Substitutions in a minibinder against a winged helix-turn-helix transcriptional regulator

The target is a winged helix-turn-helix transcriptional regulator from Nitrososphaerota.

Target sequence: MESPWKAMSDDSRRQILILLKEKDMTPTEISKHFQFTMPAISTHLRILKNSDLVVQNKIGKNRIYSLNREKALEMMNFFAGIWDYNLKSLKEFLENQKGGKK

Starting binder sequence: DDDEIDALFEFFELFLYLNKLIKAIKKYLANSDGGDKKRKKKAKKKLKILLKRFKKFRKKHGMPDAFDGFLDDLEEIEDILSKQ

The two are predicted to dock like this:
Amino acid sequence: MESPWKAMSDDSRRQILILLKEKDMTPTEISKHFQFTMPAISTHLRILKNSDLVVQNKIGKNRIYSLNREKALEMMNFFAGIWDYNLKSLKEFLENQKGGKK
Amino acid sequence: DDDEIDALFEFFELFLYLNKLIKAIKKYLANSDGGDKKRKKKAKKKLKILLKRFKKFRKKHGMPDAFDGFLDDLEEIEDILSKQ
Repeated sequence: MESPWKAMSDDSRRQILILLKEKDMTPTEISKHFQFTMPAISTHLRILKNSDLVVQNKIGKNRIYSLNREKALEMMNFFAGIWDYNLKSLKEFLENQKGGKK
Repeated sequence: DDDEIDALFEFFELFLYLNKLIKAIKKYLANSDGGDKKRKKKAKKKLKILLKRFKKFRKKHGMPDAFDGFLDDLEEIEDILSKQ
């Protein structure tokens, strides 16, 4: 399972998620917004699917991708928690570097 | 809901920037005294940028409960760095 922060760290993958926020799309429809090869688009979609940020639905011969809105919103709380932890850890680190002066 | 998804993407960019700030502060504290003033100044500059961007984020998207205290924590870190 790809980590959510790794999946979202690429600018192109974030743009794909923004497109899917507006409309469910096939890989061909997504590719029209980028200058990537189709294998590159497929790789991005696989990473997003493996992180649960998109859902692939097979309708006939077509593979339609949609944003997993529940997972995306869940990731907001996840990243907020990591942010909070990192800030508290940083504050402790800085205070310890002062040597505990009075 | 679309505003919440937009907020996620903007928050993630702030999250990436926080990681860069943490790295810059750690480099400042890990090095010998000779170069520390330049790295301290760079770290403080990144913190000011992050503070401005988070205040703009809050004005645009509000302050969801998950973000409670973030601004105060960033301002406290700024105070700590200014005293060093």

All structures and binding changes described here are computational predictions, not experimental observations.

(1) L29F replaces a leucine in the binder's first helix that rests against target F93, L94 and Q97. The variant is predicted to bind about as well as the starting sequence, which remains the working design. The ring only grazes those residues, while small contacts are gained and lost elsewhere, so the extra bulk apparently adds little.

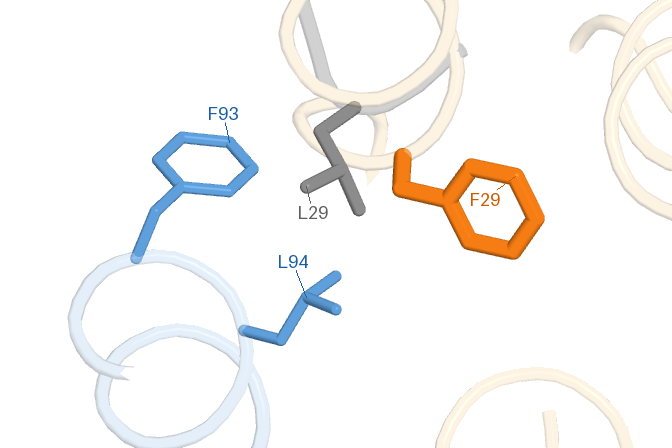
L29F beside target F93 and L94, with the old binder laid onto the new pose, the old side chain in gray, the new one in orange and target residues in blue. Dashes in these pictures mark polar contacts in a single prediction; only those that persist from model to model count as bonds in the text.

(2) I5Y alters a first-helix isoleucine that lies against target K21, L67 and L73. With it introduced, predicted affinity falls sharply, and the substitution is dropped. The model cannot place the binder reliably. This mostly nonpolar site may suit a compact aliphatic group better than a large ring with a polar tip.

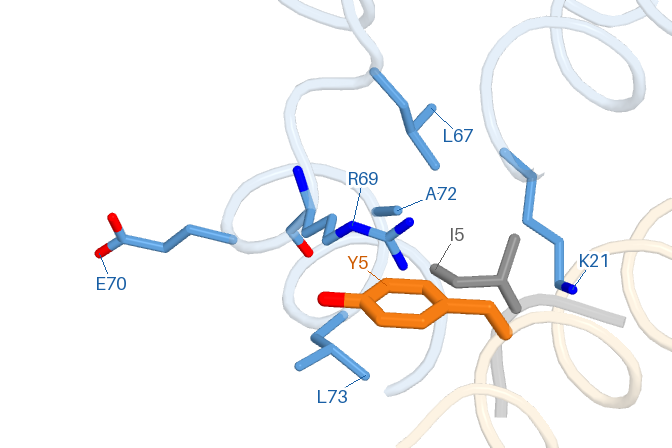
I5Y with target K21, L67, R69, E70, A72 and L73.

(3) L18V shortens a first-helix leucine that contacts target W83 and L87. The computed effect on binding is strongly unfavorable, and leucine stays. No dependable binding mode emerges. Valine has less reach and favors helices less, and either property could loosen the hydrophobic packing around the tryptophan.

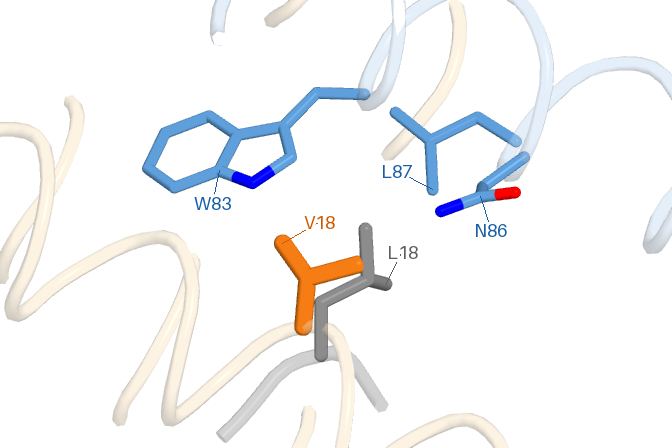
L18V with target W83, N86 and L87.

(4) L29V puts a smaller, branched residue in place of the binder leucine that meets target F93, L94 and Q97. Predicted binding comes out weaker than for the working design, which is retained. Valine keeps only the L94 contact, and binder L50 and F70 also lose some packing. The side chain is probably too short to span this patch.

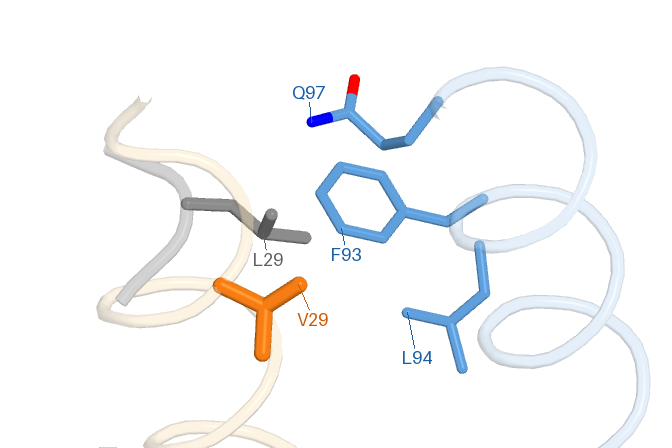
L29V with target F93, L94 and Q97.

(5) L16D places an acid at a first-helix position where leucine just brushes target R14. Per the model, binding moves steeply downward, so the substitution is discarded. The arrangement of the complex becomes uncertain, despite the nearby positive charge. So light a contact does not explain the loss, and leucine's shape may matter for supporting the helix or its neighbors.

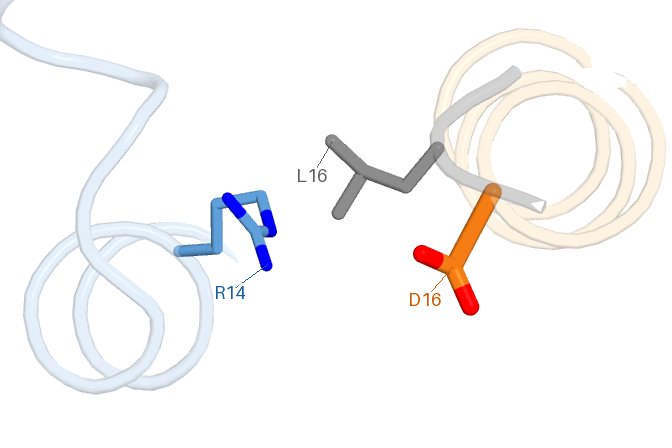
L16D with target R14.

(6) L29I exchanges the binder leucine against target F93, L94 and Q97 for its isomer. Set against the working design, the variant is a weaker predicted binder and is not kept. Isoleucine reaches F93 and Q97 but misses L94, and binder L8, F11 and L50 each lose some packing. Valine and isoleucine both branch next to the backbone, whereas leucine and phenylalanine do not, suggesting that shape matters here as well as size.

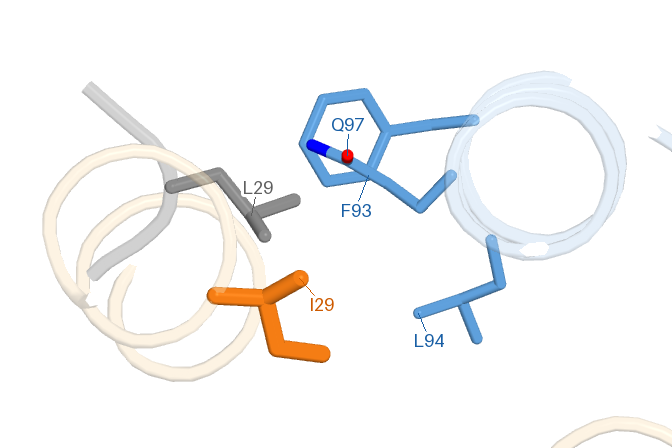
L29I with target F93, L94 and Q97.

(7) L50H changes a leucine in the binder's second helix that touches target W83. Modelled affinity falls, and the working design stands. The variant has no well-defined position on the target. A polar imidazole is plausibly a poor replacement in the nonpolar cluster that the binder's helices form around the tryptophan.

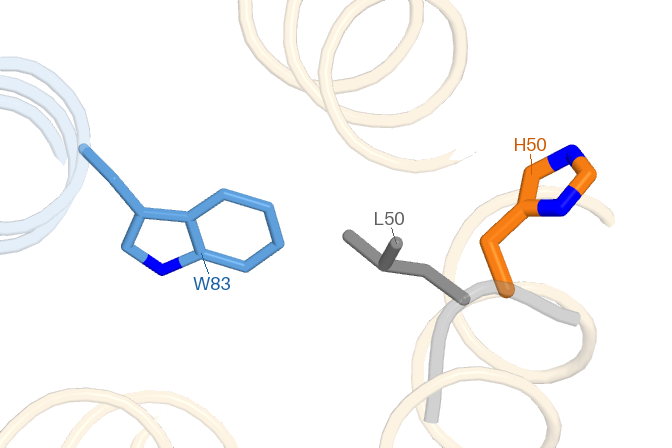
L50H near target W83, with the variant laid onto the earlier design's pose.

(8) I25T introduces a hydroxyl where a first-helix isoleucine meets target L90 and L94. The predicted effect is unfavorable, and isoleucine is retained. Threonine still touches both leucines, but binder L29 loses target Q97 and binder D73 loses its salt bridge to target K91. A smaller, more polar side chain probably covers these leucines less effectively.

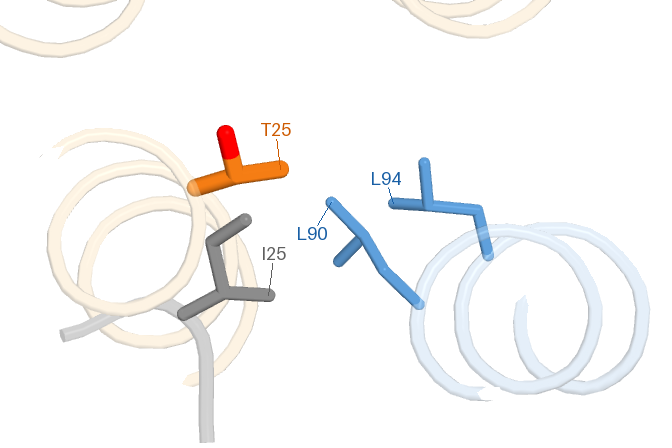
I25T with target L90 and L94.

(9) F9Y adds a hydroxyl to a first-helix phenylalanine that sits against target M8, L17 and I18. Computed binding comes out stronger, and the variant becomes the working design. Tyrosine lies against target R14 instead, while binder I5 picks up target L17 and binder E4 forms a salt bridge with target R69. A ring with a polar tip may suit this boundary between nonpolar and charged surface, although the neighboring adjustments could also contribute.

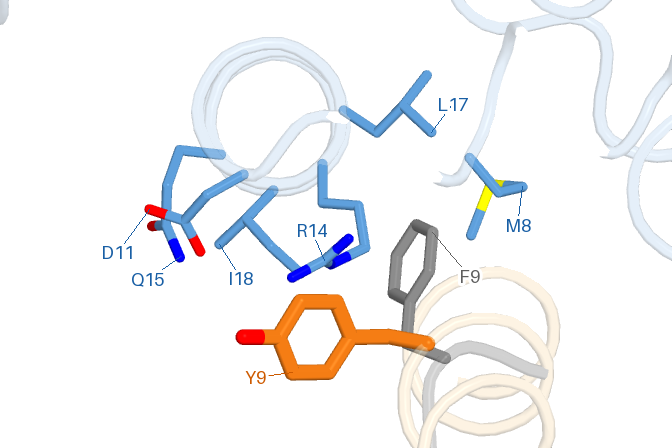
F9Y with target M8, D11, R14, Q15, L17 and I18.

(10) L16M replaces a binder leucine that, in the current working design, contacts target W5. Per the model, binding moves far downward, and the substitution is rejected. No reliable complex is obtained. Since both aspartate and nonpolar methionine fare poorly, the position seems to need leucine's particular shape, though the contacts do not show why.

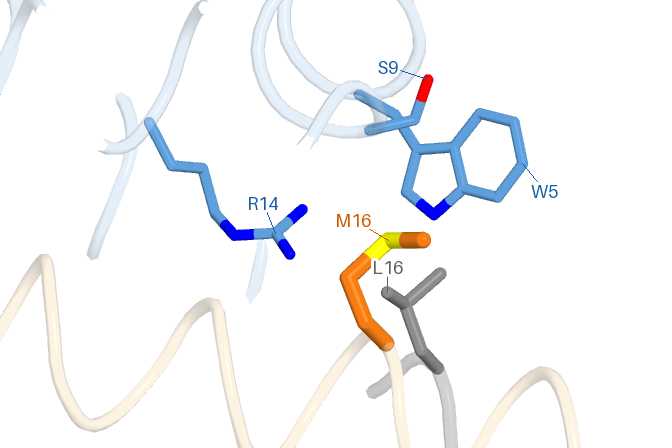
L16M with target W5, S9 and R14.

(11) F11Y adds a hydroxyl to the first-helix ring nestled among target M76, F79, A80 and W83. The variant is predicted to be a much weaker binder than the working design and is set aside. Its placement on the target is unresolved. Unlike the surroundings of binder position 9, this site is hydrophobic throughout and probably offers the hydroxyl neither room nor a partner.

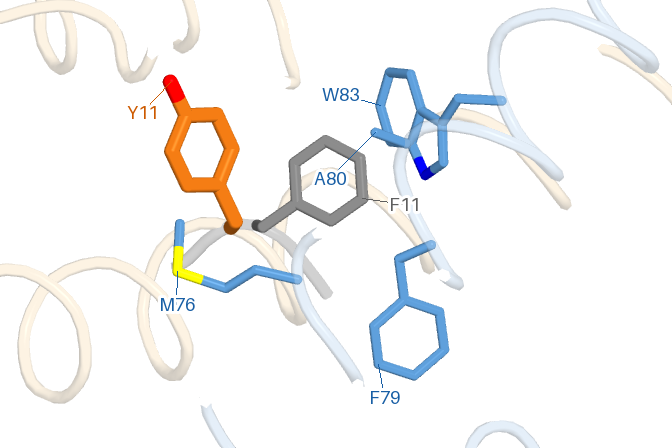
F11Y with target M76, F79, A80 and W83.

(12) F70E puts an acid in place of a third-helix phenylalanine that contacts target A80, W83 and D84. Predicted affinity drops steeply, and the working design is unchanged. The model settles on no clear binding mode. Glutamate's length may leave its carboxylate badly positioned among these residues, but there are no reliable contacts to confirm this.

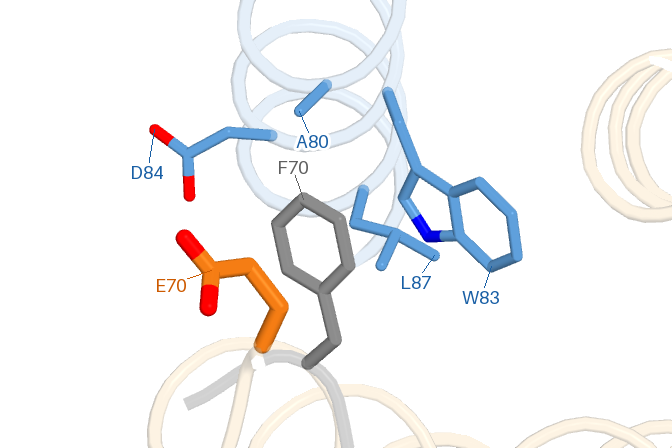
F70E near target A80, W83, D84 and L87, with the variant laid onto the earlier design's pose.

(13) F12I removes a first-helix ring that lies among target W5, M8, S9, R14 and F79. The modelled effect is strongly unfavorable, so phenylalanine stays. The binder can no longer be positioned with confidence. A broad, flat ring probably bridges these side chains in a way that the smaller, branched isoleucine cannot.

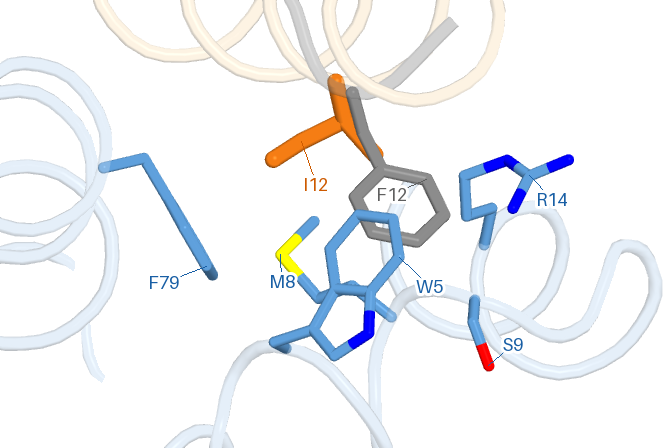
F12I with target W5, M8, S9, R14 and F79.

(14) A66M lengthens a third-helix alanine that has no consistent contact with the target. Predicted binding comes out stronger, and the working design now carries F9Y+A66M. Methionine reaches target M76, N77 and A80. Its flexible, nonpolar chain likely fills space that alanine leaves empty, extending the interface without displacing other contacts.

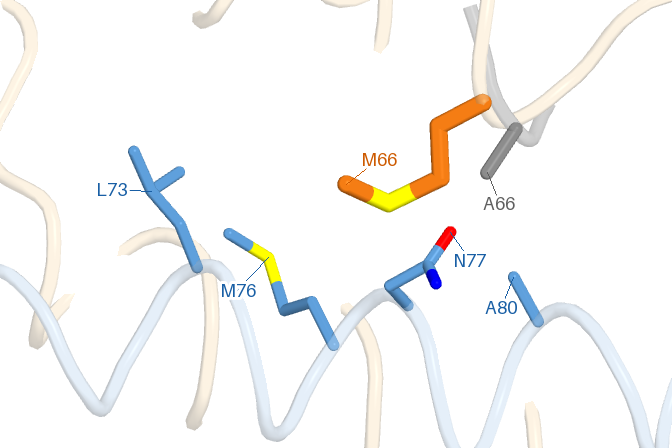
A66M with target L73, M76, N77 and A80.

(15) F11Y is applied to the F9Y+A66M background, where the binder phenylalanine contacts target M76, F79, A80 and W83. Per the model, binding moves sharply downward, and the substitution is not adopted. Again no trustworthy complex results. The added methionine packing nearby does not appear to offset the likely cost of burying a hydroxyl.

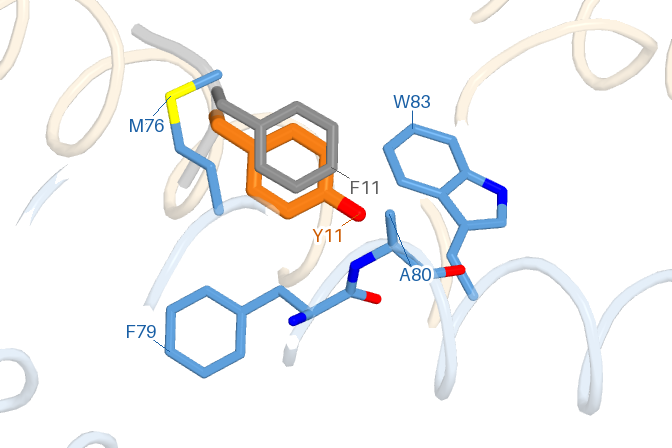
F11Y with target M76, F79, A80 and W83.

(16) D3M replaces an aspartate in the binder's N-terminal loop that touches target K21 and forms a salt bridge with target R69. Set against the working design, the variant is a far weaker predicted binder and is discarded. Methionine contacts target A72 instead. Binder D2 takes up a salt bridge to R69, but binder E4 loses its own, and binder D6 separates from K21. The small nonpolar gain probably cannot repay the disruption of this charge network.

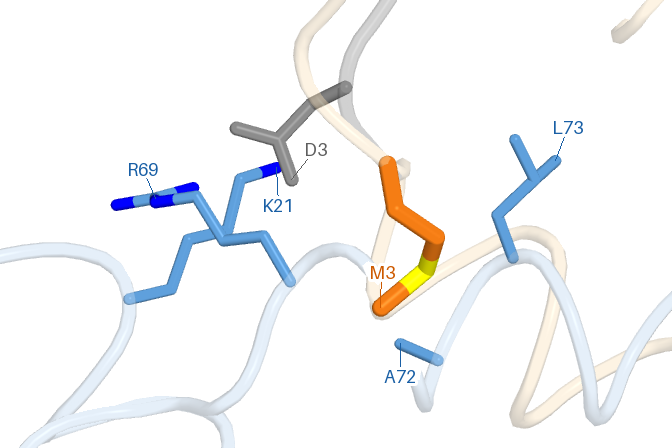
D3M with target K21, R69, A72 and L73.

(17) I80M alters an isoleucine late in the binder's third helix that rests on target L94. Computed affinity holds roughly steady, and the working design keeps isoleucine. Methionine retains L94 and also reaches target K91 and E95, while a hydrogen bond from binder Y9 to target Q15 is lost. Nonpolar contact with charged, probably exposed side chains may be worth little.

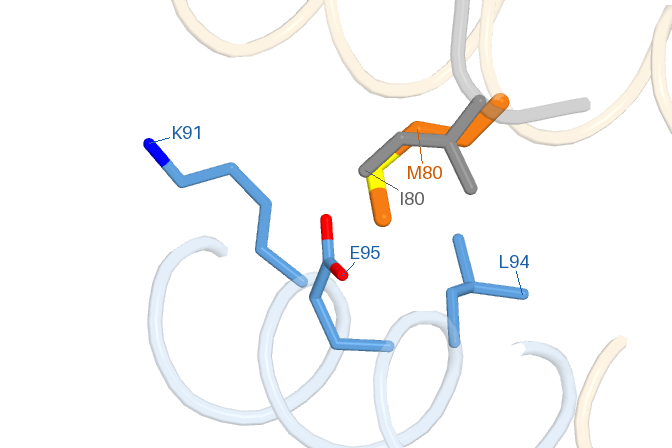
I80M with target K91, L94 and E95.

(18) F70D puts a short acid in place of the binder phenylalanine against target A80, W83 and D84. The predicted effect is favorable, and the working design becomes F9Y+A66M+F70D. Aspartate hydrogen-bonds to W83 and contacts W83, D84 and L87 of the target, despite sharing the charge of D84. Elsewhere, binder E13 gains a salt bridge with target R14, while binder M66 loses target M76 and N77. The shorter acid may achieve a hydrogen-bond geometry that glutamate cannot, although glutamate was tested without A66M, so the backgrounds also differ.

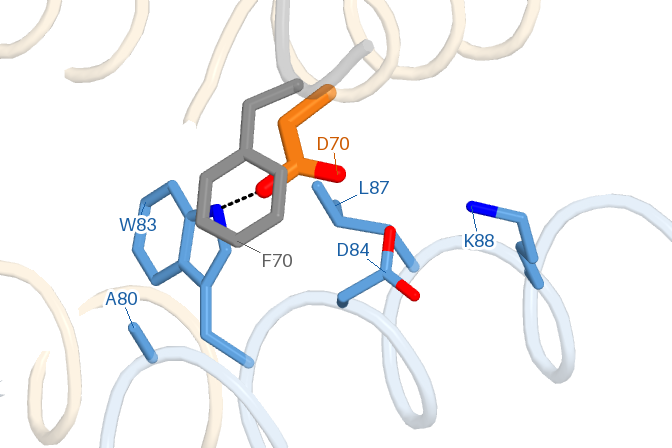
F70D with target A80, W83, D84, L87 and K88.

(19) F11Y is applied to the F9Y+A66M+F70D background, with the binder ring still against target M76, F79, A80 and W83. Predicted binding comes out much weaker than for the working design, and phenylalanine is kept. The binding mode is once more undetermined. The same result in each background suggests that the site itself disfavors the hydroxyl.

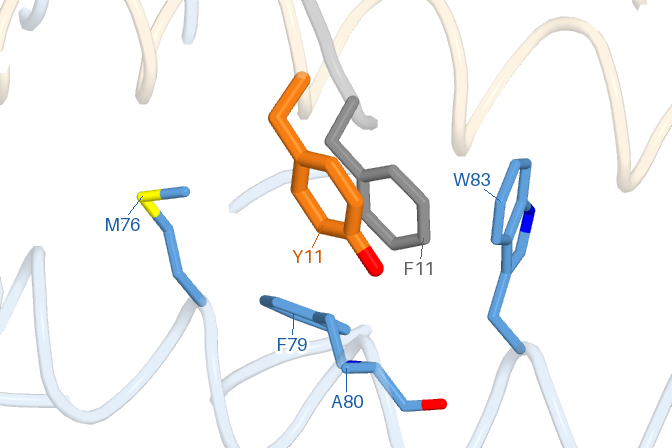
F11Y with target M76, F79, A80 and W83.

The best design overall is F9Y+A66M+F70D, from design 18. It is predicted to bind far better than the starting sequence, and its interface is modelled with confidence.

Final binder sequence: DDDEIDALYEFFELFLYLNKLIKAIKKYLANSDGGDKKRKKKAKKKLKILLKRFKKFRKKHGMPDMFDGDLDDLEEIEDILSKQ

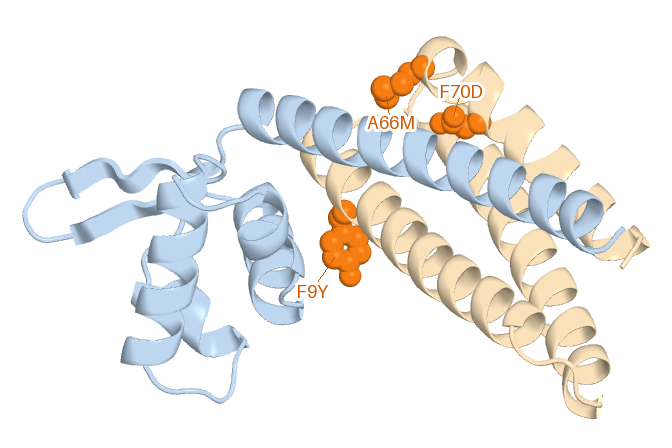
The final complex, with the target in pale blue, the binder in pale orange and the side chains that differ from the start as orange spheres.

For this target, the predictions favor a closely fitted hydrophobic face along the binder's first helix. Phenylalanines at binder positions 11 and 12 cover the surface formed by target W5, M8, M76, F79 and W83, while binder L18 and L50 help enclose W83. Isoleucine is preferred at binder positions 5 and 25, and leucine at 16. Binder position 29 accepts leucine or phenylalanine, and position 80 isoleucine or methionine.

Polar groups are favored at particular sites: acids at binder positions 3, 4 and 6 facing target K21 and R69, tyrosine at 9 beside target R14, and aspartate at 70 bonding to target W83. Methionine is favored over alanine at binder position 66, although its contacts do not persist in the final model.

The predictions argue against polar replacements at binder positions 11, 25 and 50, tyrosine at 5, branching next to the backbone at 12, 18 and 29, and loss of the acid at 3. They also disfavor methionine or aspartate at 16 and glutamate at 70, so chemically similar residues should not be assumed interchangeable.